The target is an acyl-CoA thioesterase from Euryarchaeota, or possibly one domain of it.

Target sequence: MFTIKVTPRFGDVDGLGHINNVVLGNWFELGRNPVFRLFEPNLNLSYDTWTLIMAHTDFDFLDELFYQYDVEIRTYVSRIGTKSFTTYHEAWQEGRLCVKGEAVAVHYDFKNKVTMPIPEHIKKQLLEHFIELPEKK

Starting minibinder sequence: HYRIRIYFFPEDDIQIIILEYDGKVKAVIIEEDDDGNIEVRIYDDASELADEVEEKFEEEFLN

Predicted structure:
């Protein structure tokens, strides 16, 4: 499991004093940086070095997030395929699970525009953060 | 409680956004054609579309 702490900014807040839900996409993405570093340790985004495409992301907004408290973002790996993997994310505030979601990343060769297998040594590193999720209804 | 699902099909230049709230399913499909023109389609009752999109996504990306 990877974890980061986010301190909400005034710009993250809507007119009702709640954290804007769009911001969660950014925060879950920050939580994925340790996973991205397994593929590219320097986070170099050139087409010659970067190999990940985001193919899916989802958000279950379960409870409100508030400006006054820090938010803990937890990141797990929930599925490891041949050419893709899934990260699972949780946003916690004051002991409440407020948002959860998954993201699917595809291992991709940008130069040749094709998917490619995830290297076995990276799959082993992804397994170190694995979590079994219950099936969604 | 509500749920947002976003699917990217980069080889087809399609993005699909699905919103689920109070038993209702809505969708927005955003496509770019070969000339760079953007088409947006909005579906107010998208339950069957959402199932089809998930199935297509699983076939293409989740193995």
């Amino acid at each position: 499991m990877f974890t980061i702490k986010v301190t909400p900014r005034f710009g993250d807040v809507d007119g009702l004093g709640h954290i804007n839900n769009v911001v969660l996409g950014n925060w879950f993405e920050l939580g994925r940086n340790p996973v991205f570093r397994l593929f590219e340790p320097n986070l170099n985004l050139s087409y010659d070095t970067w190999t990940l495409i985001m193919a899916h992301t989802d958000f279950d907004f379960l409870d409100e997030l508030f400006y006054q408290y820090d938010v803990e973002i937890r990141t797990y790996v929930s599925r490891i395929g041949t050419k893709s993997f899934t990260t699972y994310h949780e946003a916690w505030q004051e002991g409440r699970l407020c948002v959860k979601g998954e993201a699917v990343a595809v291992h991709y060769d940008f130069k040749n525009k094709v998917t490619m297998p995830i290297p076995e040594h990276i799959k082993k590193q992804l397994l170190e953060h694995f979590i079994e999720l219950p099936e969604k209804k | 409680h509500y749920r947002i699902r976003i699917y990217f099909f980069p080889e087809d230049d399609i993005q699909i956004i699905i919103l689920e709230y109070d038993g209702k399913v809505k969708a927005v499909i955003i496509e770019e054609d070969d000339d760079g023109n953007i088409e947006v389609r909005i579906y107010d009752d998208a339950s069957e579309l959402a199932d089809e999109v998930e199935e297509k996504f699983e076939e293409e990306f989740l193995n």

All structures and binding effects described here are predicted from modelled interfaces, and none is measured.

## Step 1: F61I

The starting binder is the first template, the best design so far against which a variant is compared. F61I replaces a ring in its helix that packs against target A55 and V106. In the model, the mutation seems unfavorable to binding. I61 keeps a backbone hydrogen bond to target S84 but loses both packing contacts, probably because isoleucine has less reach. Small contact gains elsewhere do not compensate.

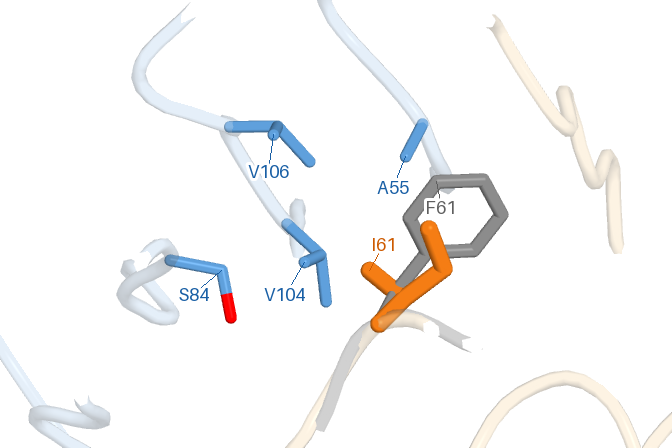
F61I near target A55, S84, V104 and V106, with the old side chain gray, the new one orange and target residues blue. Dashes in these pictures mark polar contacts in a single prediction; the description keeps to bonds found in a majority of the models.

## Step 2: F57K

F57K changes another helix ring, which rests on target A55, H56 and V104. The variant is predicted to bind about equally well and is set aside. K57 touches only H56, while binder N63 gains a backbone hydrogen bond to target K83. Lysine's long hydrocarbon stem may partly stand in for the ring.

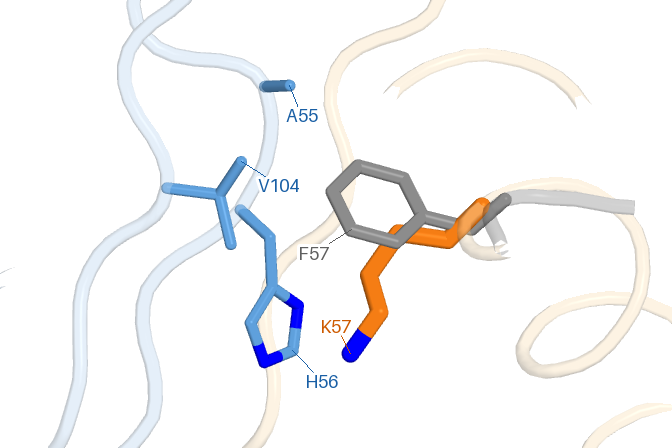
F57K with target A55, H56 and V104.

## Step 3: Y2M/V40I/S47A

Binder Y2 hydrogen-bonds to target N21 and meets target F61 through both backbone pairing and packing; V40 and S47 have no steady target contact. Following Y2M/V40I/S47A, binding is expected to match that of the template, which stays. M2 gives up N21 but keeps both interactions with target F61, suggesting that the tyrosine hydroxyl is dispensable.

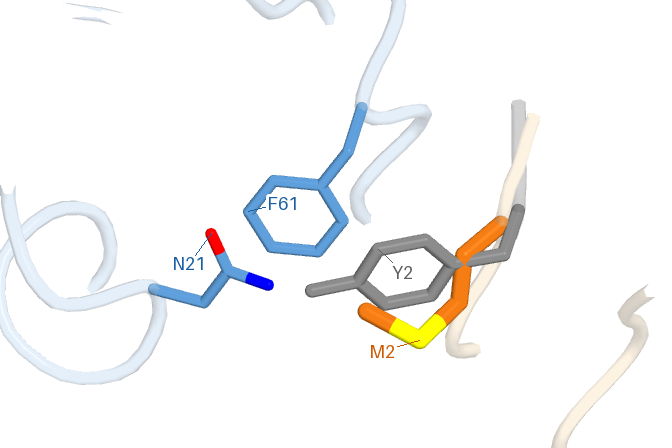
Y2M with target N21 and F61.

## Step 4: P10F

P10, in the loop after the binder's first strand, packs against target I53. Introduced into the binder, P10F greatly improves the predicted affinity, and this variant becomes the template. F10 retains I53 and extends to target V106 and Y108. The broad ring probably buries a hydrophobic patch that the compact proline leaves largely uncovered.

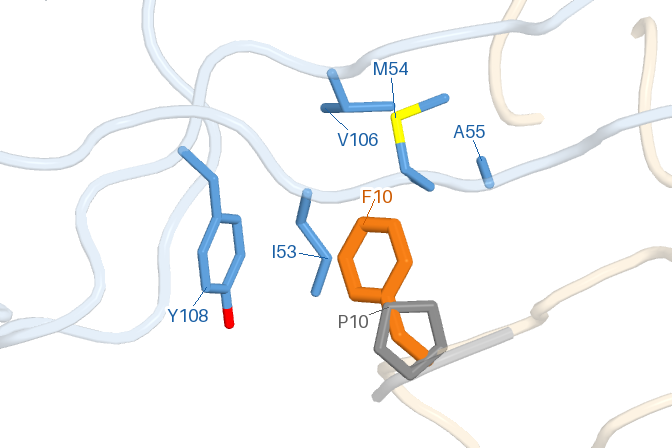
P10F with target I53, M54, A55, V106 and Y108.

## Step 5: H1N

H1N alters the binder's first residue, which lies against target L62. The mutation appears inconsequential for predicted binding and is not kept. N1 makes the same contact, so the histidine ring seems unnecessary. Binder R3 also gains a salt bridge to target D60, without evident benefit.

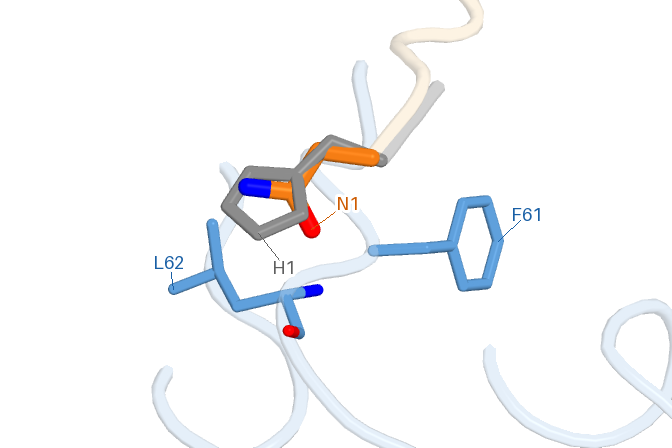
H1N with target F61 and L62.

## Step 6: L62M

Binder L62 packs against target R79 and V104, and its backbone hydrogen-bonds to R79. The L62M variant is computed to bind about as well, leaving the template unchanged. Methionine preserves all these contacts, as suits an exchange between hydrophobic side chains of similar size.

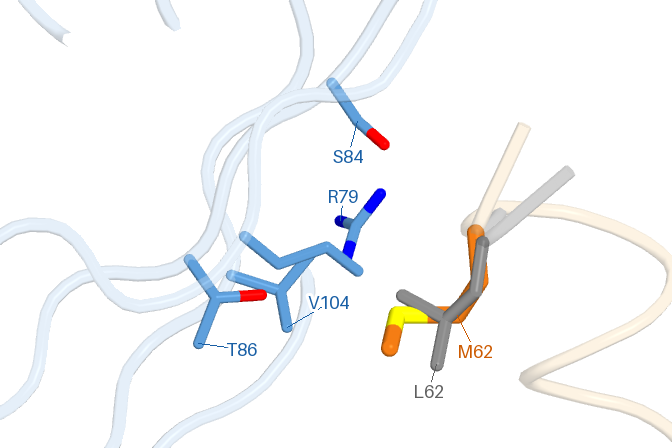
Binder L62M with target R79, S84, T86 and V104.

## Step 7: H1M/R3K/F57V

In the template, H1 touches target L62, R3 forms a salt bridge with target D58 and packs on D60, and F57 covers target A55, H56 and V104. After H1M/R3K/F57V, the target is predicted to be bound far worse. M1 keeps its contact, but K3 loses the salt bridge and V57 has no steady contact at all. Valine may be too short where lysine still reaches H56, although the damage cannot be assigned to any one mutation.

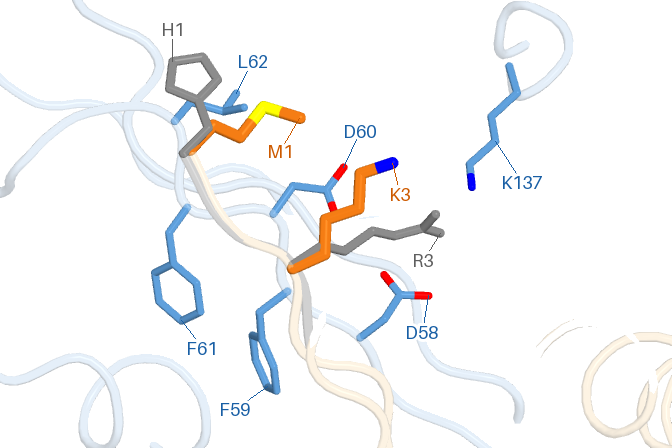
R3K and H1M with target D58, F59, D60, F61, L62 and K137.

## Step 8: F8N/F10P/I29V

Binder F8 packs on target A55 and pairs with its backbone, F10 covers target I53, V106 and Y108, and I29 has no steady contact. Together, F8N/F10P/I29V severely compromise the predicted affinity. N8 keeps A55 and adds a hydrogen bond to the backbone of target M54, but P10 only grazes I53. Since this reverses step 4, the uncovered patch is the likeliest cause, though the other mutations may contribute.

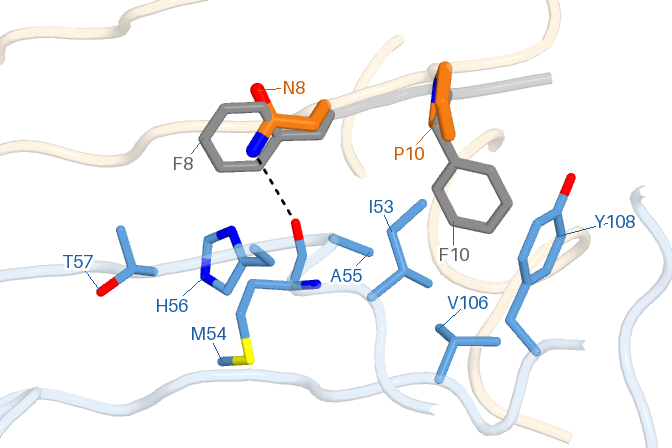
F8N and F10P with target I53, M54, A55, H56, T57, V106 and Y108.

## Step 9: H1E

H1E puts a negative charge where the histidine touches target L62. In the model this seems to make little difference to binding, and the template stays. E1 retains the contact, and binder R3 again bridges to target D60. A chain end is usually well exposed to water, which may explain the tolerance.

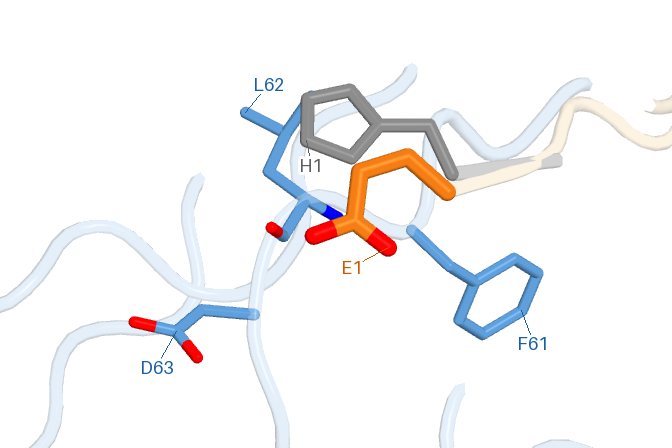
H1E with target F61, L62 and D63.

## Step 10: F8L

F8L alone changes the strand residue that packs on and pairs with target A55. The variant is expected to bind about equally well and is not adopted. L8 keeps both interactions, though binder F61 loses its own contact with A55. A leucine is apparently enough to cover so small a target side chain.

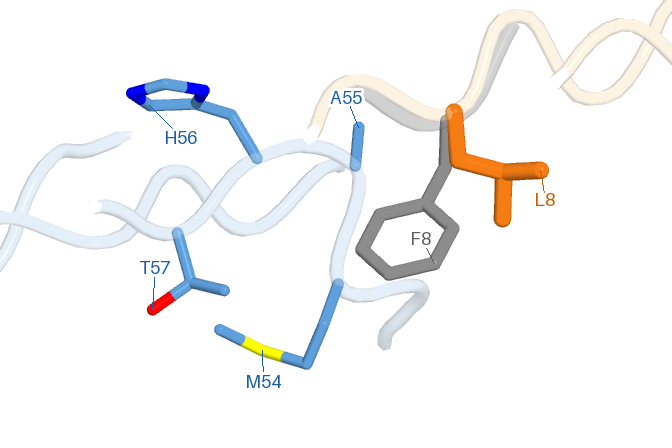
F8L with target M54, A55, H56 and T57.

## Step 11: I6L/F57L/L62N

Binder I6 packs on target T57 and makes backbone hydrogen bonds with H56 and T57. Binder F57 and L62 both touch target V104 and its surroundings. Following I6L/F57L/L62N, predicted binding is far worse than the template's. The model cannot place this variant reliably, so its contacts are unknown. Shrinking one hydrophobic residue over V104 and making the other polar could weaken that site, but I6L cannot be excluded.

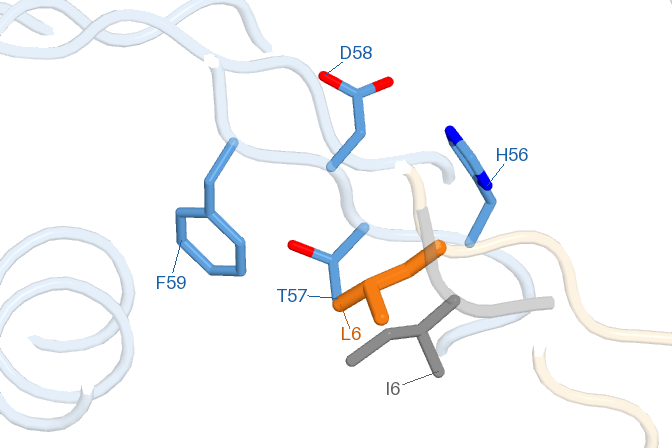
I6L, with the variant laid onto the template's pose, beside target H56, T57, D58 and F59.

## Step 12: I6N

I6N makes the side chain lying on target T57 polar. The computed affinity is roughly conserved, and the template is retained. N6 loses the packing but keeps the backbone hydrogen bonds to target H56 and T57, suggesting that this position contributes mainly through strand pairing.

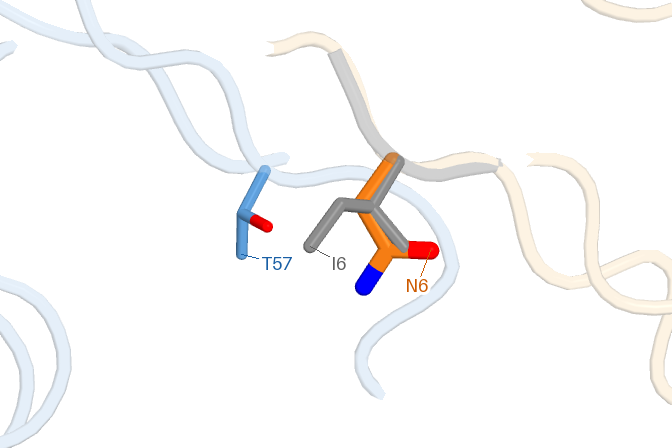
I6N with target T57.

## Step 13: F10H

F10H exchanges the ring that spans target I53, V106 and Y108. It appears unfavorable to predicted binding, so phenylalanine stays. H10 keeps I53 and hydrogen-bonds to the backbone of target M54, but loses V106 and Y108. The new bond probably cannot repay the hydrophobic coverage lost with a smaller, more polar ring.

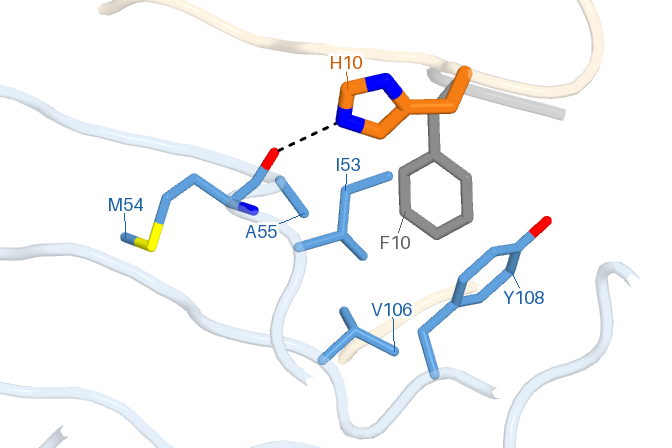
F10H with target I53, M54, A55, V106 and Y108.

## Step 14: Y2M/R5S/F8L

Binder Y2 contacts target N21 and F61, R5 lies across target H56 and D58, and F8 sits on target A55. The Y2M/R5S/F8L variant is predicted to bind better and becomes the template. M2 and L8 behave as before, while S5 makes only glancing contact. Binder R3 now packs on target D58 and bridges to D60 as well as D58.

Y2M and F8L both appeared in neutral variants, which points to R5S or to the combination. Removing a neighboring arginine may let R3 settle against the aspartates. However, R5S is never tested alone, and the D60 bridge brought no gain in steps 5 and 9.

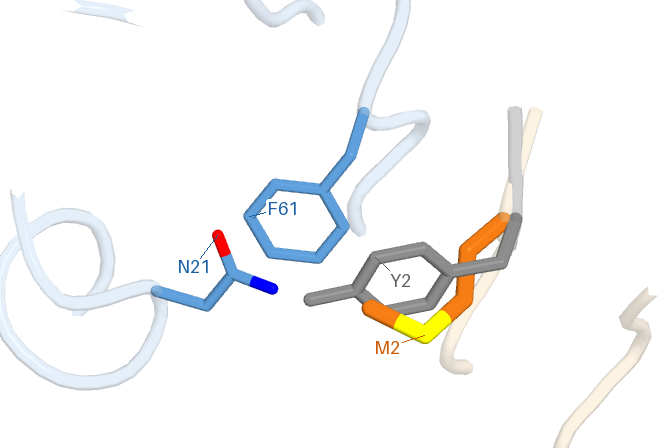
Y2M with target N21 and F61.

## Step 15: D22G/V40I/E48K

These mutations fall in a loop, a strand and the helix of the binder, at positions without steady target contact. After D22G/V40I/E48K, the target is expected to be bound about as well as by the template, which stays. The new residues also remain clear of the target, probably explaining why even a charge reversal matters little.

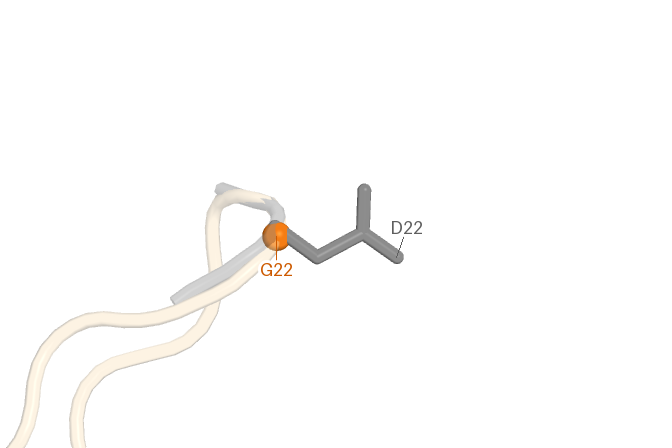
D22G, with no target residue close enough to be drawn.

## Step 16: M2E/L8F/F10P

Binder M2 meets target F61, L8 meets target A55, and F10 now covers target I53, A55, V106 and Y108. Introduced together, M2E/L8F/F10P sharply reduce the predicted affinity. E2 keeps target F61 and adds a hydrogen bond to N21, and F8 keeps A55, but P10 hardly reaches even I53. As in step 8, losing the ring at position 10 is the probable, though not isolated, cause.

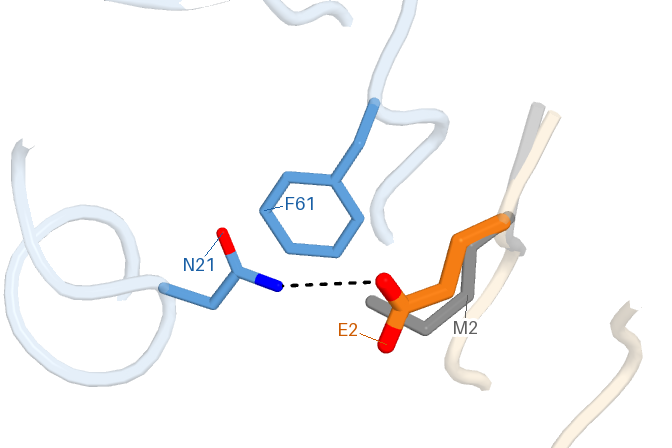
M2E with target N21 and F61.

## What the target wants

The best design is the template from step 14, carrying Y2M/R5S/F8L/P10F. Its interface is modelled with confidence, and it is predicted to bind far better than the starting binder.

Final sequence: HMRISIYLFFEDDIQIIILEYDGKVKAVIIEEDDDGNIEVRIYDDASELADEVEEKFEEEFLN

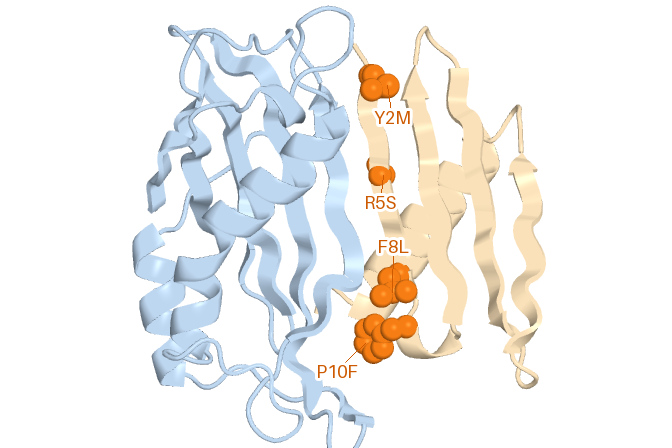
The final complex, with the target pale blue, the binder pale orange and side chains that differ from the start as orange spheres.

The predictions favor a binder strand whose positions 2, 4, 6 and 8 pair by backbone with target F61, F59, T57 and A55. Side chains here have some latitude: tyrosine or methionine at 2, isoleucine or asparagine at 6, and phenylalanine or leucine at 8. Arginine at 3 suits target D58 and D60, and serine at 5 accompanies the best result, though neither is tested in isolation.

The clearest predicted preference is for large hydrophobic rings beside this strand: phenylalanine at binder position 10, over target I53, V106 and Y108, and at binder position 61, against V106. Leucine or methionine serves at binder position 62, and phenylalanine or lysine at 57, while position 1 is tolerant.

The predictions argue against proline or histidine at 10 and isoleucine at 61. Less certainly, they disfavor the combinations that shorten residue 57 while also changing binder R3 or L62. In none of these variants does an added hydrogen bond make up for uncovering the target's hydrophobic patch around V106 and Y108.